Designing a nanobody against KaiB

The target is the bacterial circadian clock protein KaiB.

Target sequence: MSRFFFQLFVAGDTARSQQAIENLRRLCEEMADDSPECVVIDVLDQPELAEAERILTTPTLIKVAPAPSRRVTGDLSDREAVLRGLTLQMNRP

Starting nanobody, numbered sequentially along the chain: EVQLLESGGGLVQPGGSLRLSCAASGRPISKLLVGWFRQAPGKGREFVATIGGLKDPTYYGDSVKGRFTISRDNSKNTAYLQMNSLRAEDTAVYYCAALPYGGFIIRNPRYYDYWGQGTQVTVSS

Predicted structure:
């Protein structure tokens, strides 16, 4: 059973982090017929996870599932770029 | 290391109410995504409710929506599940679970790292 699973890496509680989190939340809500699951990881709080995933910049959004894993960087404001970068298909005209 | 301890289960009549508690230790509950799951005899763990670690978004399973409310009190490091209008099909062991990250819409129990031992809720006339 294939489910979308995302990891969003942010650094601290900044405006940039908040924007990325809000943009991810909206993306998850727009995914029809899915049960998307999203975790948000603050690299200041969990640096070992950021190092394990080789996070070089924040925000970074990783689509962990379904395979293959893909990632995009930035505050996720350009929705079309995010969809292209993660190879996502949405029910939008 | 996060530890979770559920309490508040018991026997209740249909239509009654119970409030379950999940006391956390080892990490502030404000930095946890907390979920409640339940398991009836012979069945798998069913998603009940989740409250995120960021701005406290809440999500509910379809079978409990409108009857159950998840919340937390950061000063007591405790999450709660208020269960109203209880029915026989709500009978189950209820488990508190946690993920030490923030998050949204985490319904699958396999993603949760920490689990309590469970508390029995029995709805019977």
């Amino acid at each position: 059973m294939s489910r979308f699973f995302f990891q969003l890496f942010v650094a601290g509680d900044t405006a940039r982090s908040q924007q990325a989190i809000e943009n991810l939340r909206r993306l998850c809500e727009e995914m029809a017929d899915d049960s998307p699951e999203c975790v948000v990881i603050d690299v200041l709080d969990q640096p070992e996870l950021a190092e394990a995933e080789r996070i070089l910049t924040t925000p970074t959004l990783i689509k962990v599932a379904p395979a293959p894993s893909r990632r995009v960087t930035g505050d996720l404001s350009d929705r079309e770029a995010v969809l292209r970068g993660l190879t996502l298909q949405m029910n939008r005209p | 290391e996060v530890q979770l301890l559920e309490s508040g289960g018991g026997l209740v009549q249909p239509g009654g109410s119970l409030r379950l508690s999940c006391a956390a230790s080892g990490r502030p509950i404000s930095k946890l995504l907390v979920g409640w799951f339940r398991q009836a005899p012979g069945k798998g763990r069913e998603f009940v409710a989740t409250i995120g670690g960021l701005k406290d978004p809440t999500y509910y399973g379809d079978s409990v929506k409108g009857r159950f409310t998840i919340s937390r009190d950061n000063s007591k490091n405790t999450a709660y599940l208020q269960m109203n209008s209880l029915r026989a099909e709500d009978t189950a062991v209820y488990y508190c679970a946690a993920l030490p990250y923030g998050g949204f819409i985490i319904r699958n129990p396999r993603y949760y790292d920490y689990w309590g031992q469970g508390t029995q809720v029995t709805v019977s006339s």

All structures and binding outcomes described here are computed, not measured.

The first trial, G103M+F104N, ranks far lower than the starting design. Both replacements are in the nanobody's CDR3, where Gly103 only grazes the target's strand from Cys38 to Val40. Phe104 lies against KaiB's Ile21, Leu24, Arg25, Cys38 and Val40, and shares a backbone hydrogen bond with Cys38. The variant cannot be placed reliably. A polar asparagine probably suits this greasy patch poorly, though methionine may also crowd the strand.

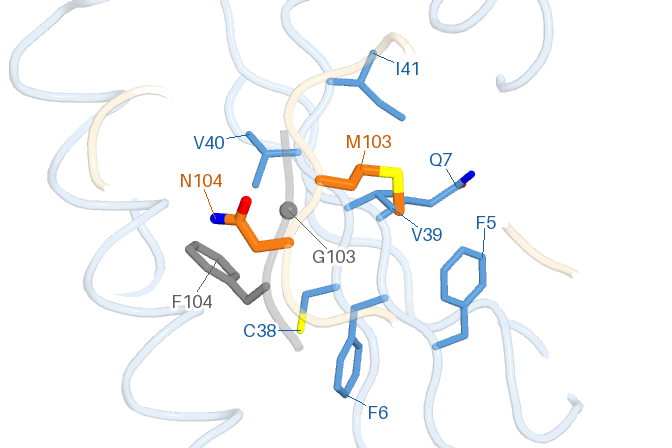
G103M+F104N laid onto the parent's pose near KaiB's Cys38, Val39 and Val40, with old side chains in gray, new ones in orange and target residues in blue. Throughout, dashed lines are the polar contacts of just the one model drawn; the text goes by what most predictions agree on, which may be fewer bonds.

N108S is predicted to diminish binding sharply. In the parent, the best design so far, Asn108 of CDR3 hydrogen-bonds through its backbone to the target's Glu37. With serine, the model finds no convincing complex. Serine has the same backbone atoms, so the contact alone does not explain this; the asparagine side chain may help shape the loop.

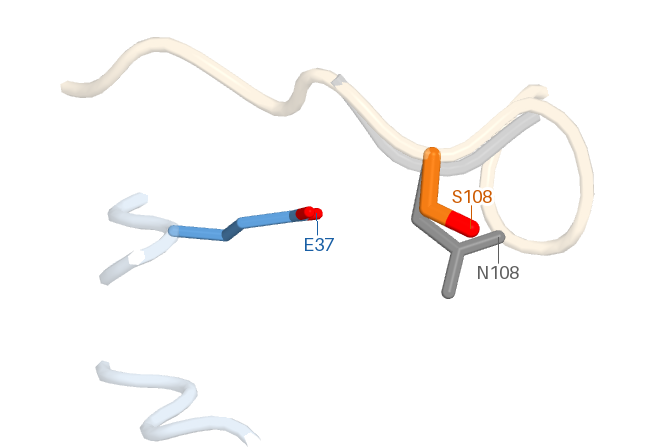
N108S laid onto the parent's pose beside KaiB's Glu37.

With I105Y+Y111R, both in CDR3, predicted affinity increases greatly. Ile105 hardly reaches the target, whereas Tyr105 rests against KaiB's Cys28 and Ser35 and hydrogen-bonds to Glu29. The nanobody's Tyr111 leans on the target's Phe5 and Glu37; Arg111 keeps the Phe5 contact and forms a salt bridge with Glu37. Either change could account for the gain, and the pair becomes the parent.

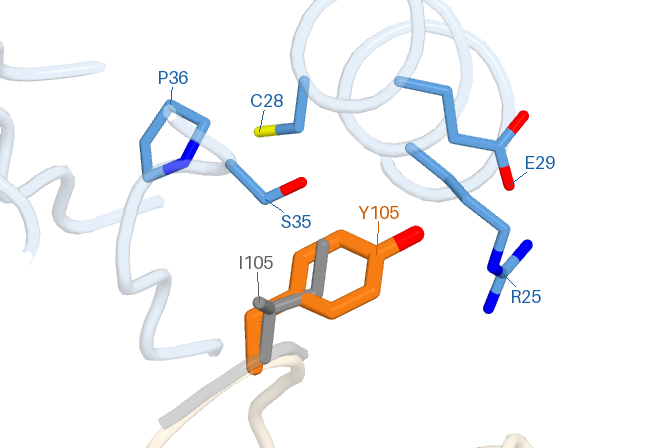
I105Y with KaiB's Cys28, Glu29 and Ser35.

Y105L ranks lower than this new parent. Leucine touches the target's Cys28 and Pro36 but cannot hydrogen-bond to Glu29, and the nanobody's Arg107 loses its hydrogen bond to the backbone of KaiB's Ser35. This partly polar spot seems to prefer a side chain with a polar tip, and Tyr105 stays.

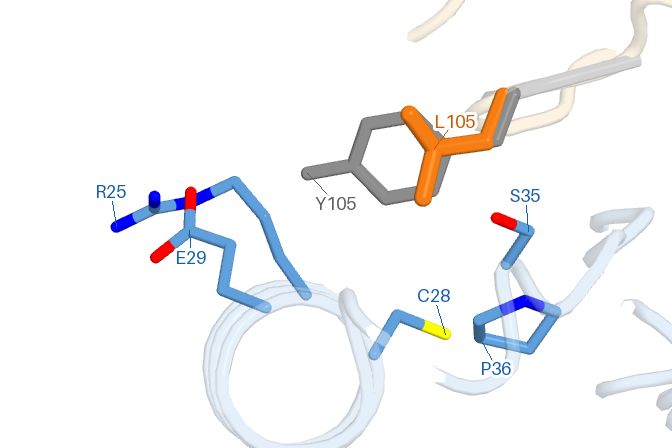
Y105L with KaiB's Cys28, Glu29, Ser35 and Pro36.

F104G+R111Q is much less likely to bind, by the model. Glycine removes the ring that sits against the target's Leu24, Arg25, Cys38 and Val40, while glutamine lacks the charge that pairs with Glu37. No dependable binding arrangement emerges, and either loss could be responsible.

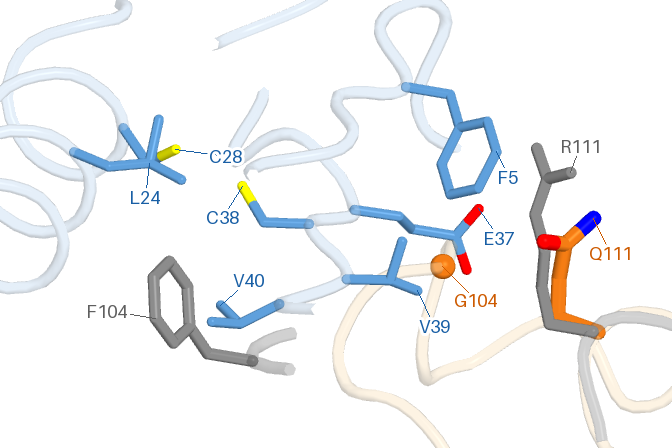
F104G+R111Q laid onto the parent's pose near KaiB's Phe5, Leu24, Glu37 and Cys38.

On its own, F104P is predicted to be strongly deleterious. The variant again has no trustworthy placement. Proline cannot reach as far as phenylalanine, restricts the loop, and has no backbone NH to offer a neighboring strand. It would plausibly disturb both the hydrophobic contacts and the backbone pairing with the target's Cys38.

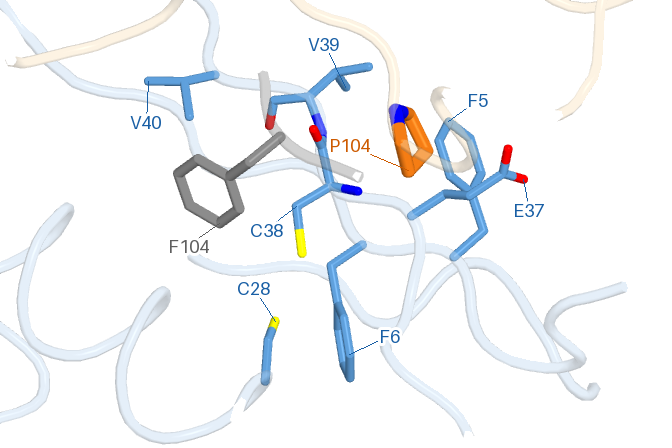
F104P laid onto the parent's pose near KaiB's Glu37, Cys38 and Val40.

G102D, in CDR3, is predicted to boost binding. Aspartate keeps glycine's backbone hydrogen bond with the target's Val40 and adds no evident contact of its own. Nearby, the nanobody's Ile106 picks up KaiB's Val39, while Phe104 lets go of Val40. These shifts do not clearly explain the gain, although replacing a flexible glycine may steady the loop. Asp102 is carried forward.

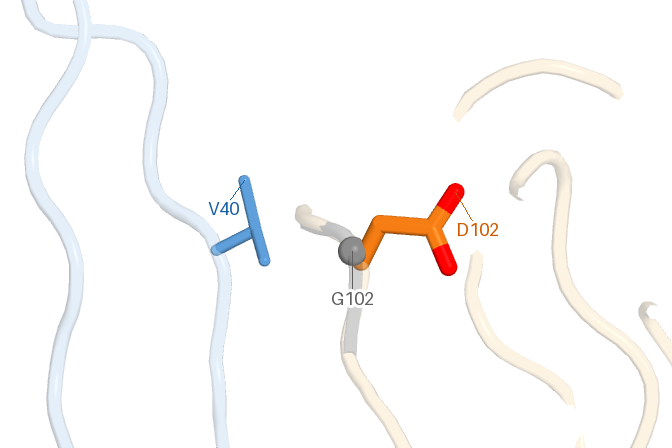
G102D beside KaiB's Val40.

Predicted affinity decreases steeply with Y101N+D102Y. The parent's Tyr101, also in CDR3, spreads across the target's Val39, Ile41, Gln46 and Leu49. Asparagine retains Val39 and hydrogen-bonds to Gln46, but gives up Ile41 and Leu49. Tyr102 keeps the backbone bond and adds side-chain contact with Val40, which Leu54 in the nanobody's CDR2 now loses. Pro100 of CDR3 also loses its backbone hydrogen bond to Gln46. The reduced hydrophobic cover at 101 is a likely cause, but the bulk at 102 may contribute.

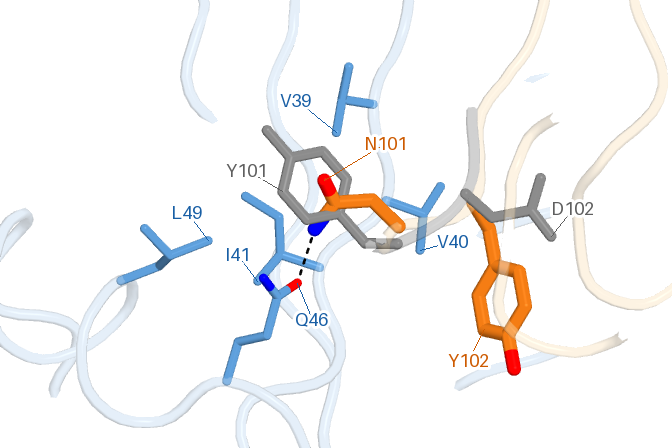
Y101N+D102Y with KaiB's Val39, Val40, Ile41, Gln46 and Leu49.

F104Y ranks far below the parent. Tyrosine preserves the backbone bond with the target's Cys38 and the contacts with Leu24 and Arg25, but no longer meets Ile21. The nanobody's Leu54 also comes away from Ile21 and Val40. The added hydroxyl is probably hard to accommodate in this largely nonpolar site between helix and strand.

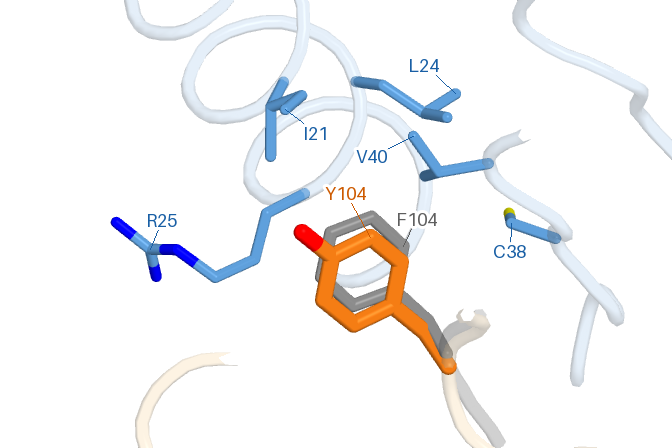
F104Y with KaiB's Ile21, Leu24, Arg25 and Cys38.

Y101W+D102I is predicted to diminish binding substantially. Tryptophan reaches the same target residues as Tyr101, and Ile102 adds contact with Val40 while keeping the backbone bond. However, the nanobody's Leu54 loses Ile21 and Val40, and Arg107 loses its bond to Ser35. As with Tyr102, a bulky residue at 102 may displace Leu54, though a poor fit of tryptophan cannot be excluded.

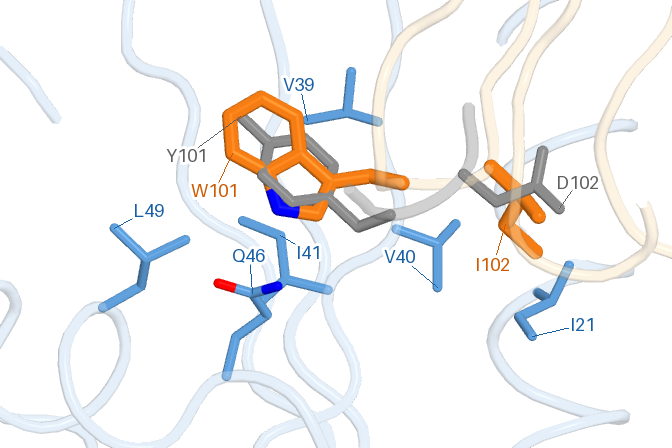
Y101W+D102I with KaiB's Ile21, Val39, Val40, Ile41 and Leu49.

The model rates L54Y+Y101T as far less likely to bind. In CDR2, Tyr54 keeps leucine's contact with the target's Ile21 and gains a backbone hydrogen bond to Arg25, but leaves Val40. The short Thr101 touches Val39 and Ile41 without reaching Gln46 or Leu49, and the nanobody's Pro100 loses its bond to Gln46. Both replacements sacrifice hydrophobic contact, so either may be costly.

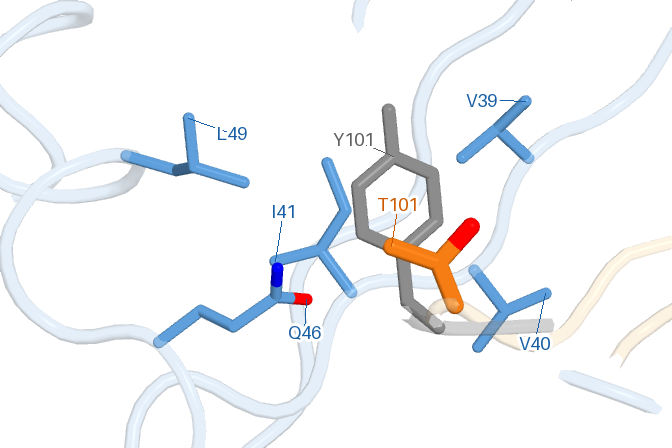
Y101T with KaiB's Val39, Ile41, Gln46 and Leu49.

P100E+Y101R ranks much lower than the parent. Glu100 only brushes the target's Gln46, where proline makes a backbone hydrogen bond. Arg101 holds on to Val39 alone, and the nanobody's Ile106 loses its own contact with that residue. A charged side chain seems a poor match for Ile41 and Leu49, and removing proline may also loosen the loop.

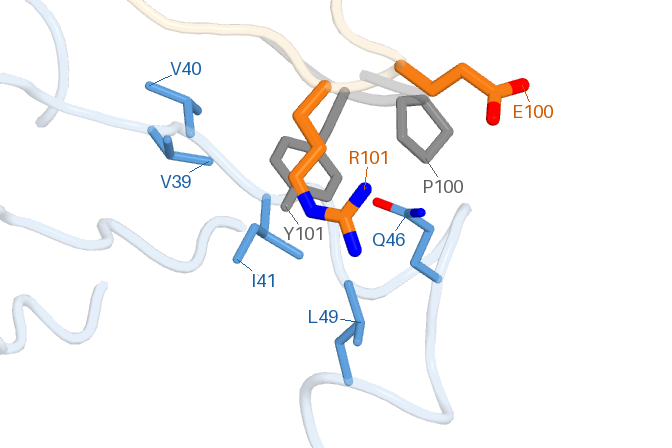
P100E+Y101R with KaiB's Val39, Ile41, Gln46 and Leu49.

R111Y, which restores the starting residue, brings a large decrease in predicted affinity. Tyrosine still touches the target's Phe5 and Glu37, but the salt bridge is gone. This single replacement shows that the model favors Arg111, most likely for its charge, and suggests that it supplied a good part of the earlier gain from I105Y+Y111R.

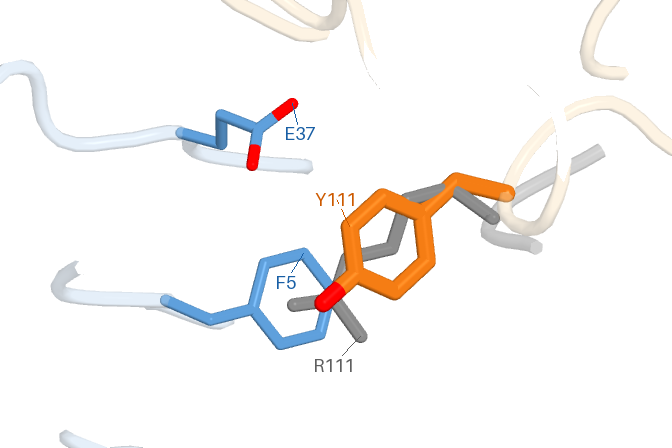
R111Y with KaiB's Phe5 and Glu37.

Y105R+I106V is predicted to be beneficial. In the current parent, which carries Asp102, Tyr105 only skims the target. Arg105 rests against KaiB's Ser35 and hydrogen-bonds to it. The smaller Val106 largely withdraws from the target's Glu37, Cys38 and Val39, and the nanobody's Arg107 comes close to the similarly charged Arg3 of KaiB. The new bond may outweigh these apparent costs, but the replacements are not separated here. Both enter the parent.

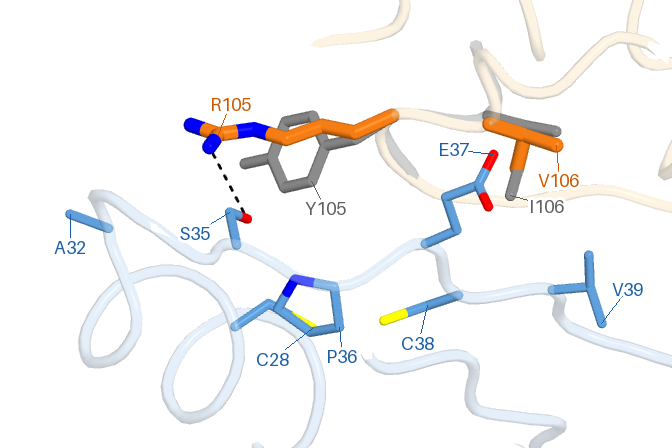
Y105R+I106V with KaiB's Ser35, Glu37, Cys38 and Val39.

For G103R+R105Q, predicted affinity decreases dramatically. The model cannot settle on a complex. Gly103 sits beside the target's strand from Cys38 to Val40, where there may be little room for arginine, and glutamine might not reproduce Arg105's bond to Ser35. The result echoes the earlier variant containing G103M, though neither tests position 103 alone.

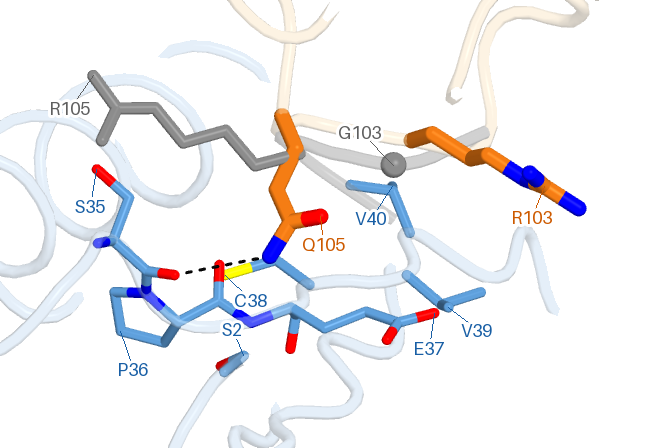
G103R+R105Q laid onto the parent's pose near KaiB's Ser35, Cys38, Val39 and Val40.

R105A ranks below the parent. Alanine gives up the target's Ser35 and makes only slight contact with Pro36 and Glu37. The nanobody's Arg107 moves away from Arg3 but also loses its bond to the Ser35 backbone, and Leu54 loses Val40. Together with Y105L, this suggests that a long side chain able to hydrogen-bond is useful at 105.

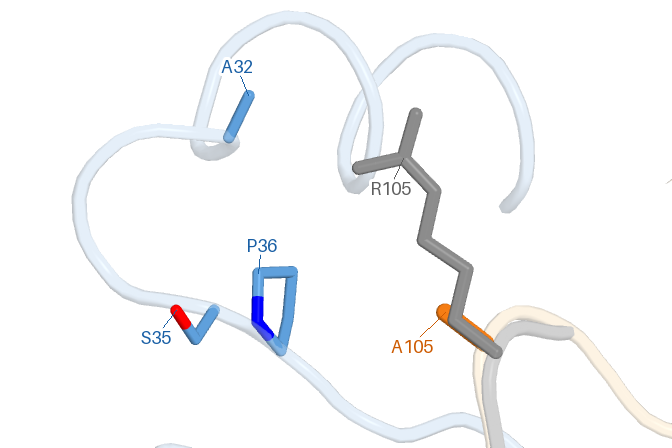
R105A with KaiB's Ala32, Ser35 and Pro36.

F104Y, now in the parent carrying Arg105 and Val106, is predicted to be highly deleterious. The backbone bond with the target's Cys38 survives, but the ring leaves Ile21, Leu24 and Arg25 and lies against Cys28 instead. Easing the closeness of the nanobody's Arg107 to KaiB's Arg3 does not compensate. In both backgrounds, the hydroxyl appears to keep the ring from seating as phenylalanine does.

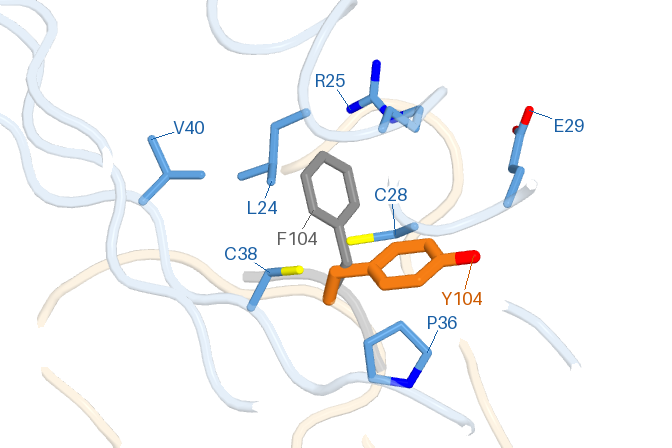
F104Y with KaiB's Leu24, Arg25, Cys28 and Cys38.

The best design overall carries G102D+I105R+I106V+Y111R relative to the start. It ranks far higher than the starting nanobody, and its interface is predicted with confidence.

Final sequence: EVQLLESGGGLVQPGGSLRLSCAASGRPISKLLVGWFRQAPGKGREFVATIGGLKDPTYYGDSVKGRFTISRDNSKNTAYLQMNSLRAEDTAVYYCAALPYDGFRVRNPRRYDYWGQGTQVTVSS

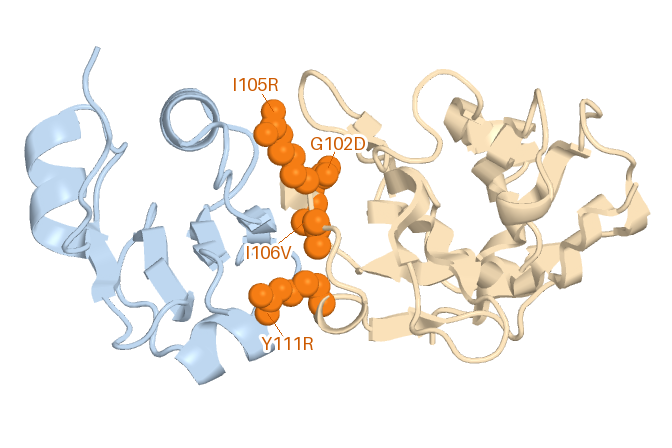
The whole final complex, with KaiB in pale blue, the nanobody in pale orange and the side chains that differ from the start as orange spheres.

Against KaiB, the predictions favor a CDR3 that follows the target's strand from Glu37 to Ile41. Nanobody positions 102 and 104 make backbone hydrogen bonds with Val40 and Cys38, while the backbones of Arg107 and Asn108 bond to Glu37. Phenylalanine is preferred at 104, against the target's Ile21, Leu24, Arg25 and Cys38. Tyr101 covers the patch formed by Val39, Ile41, Gln46 and Leu49, although its replacements were always accompanied by another change.

Around this core, the model favors arginine at 111 to pair with KaiB's Glu37, a long hydrogen-bonding side chain such as arginine at 105 near Ser35, aspartate over glycine at 102, and asparagine over serine at 108. The best design also keeps Leu54 against the target's Val40, Pro100 bonded to Gln46, and a salt bridge from Arg27 in CDR1 to Asp45. It tolerates like charges between nanobody Arg107 and target Arg3, and between nanobody Asp56 and target Glu29.

The predictions argue most clearly against replacing Phe104, even with tyrosine, against giving up the charge at 111, and against serine at 108. Leucine or alanine at 105 costs less but still ranks lower. On the weaker evidence of paired replacements, they also discourage small or charged residues at 101, bulky hydrophobic ones at 102, and large side chains in place of Gly103.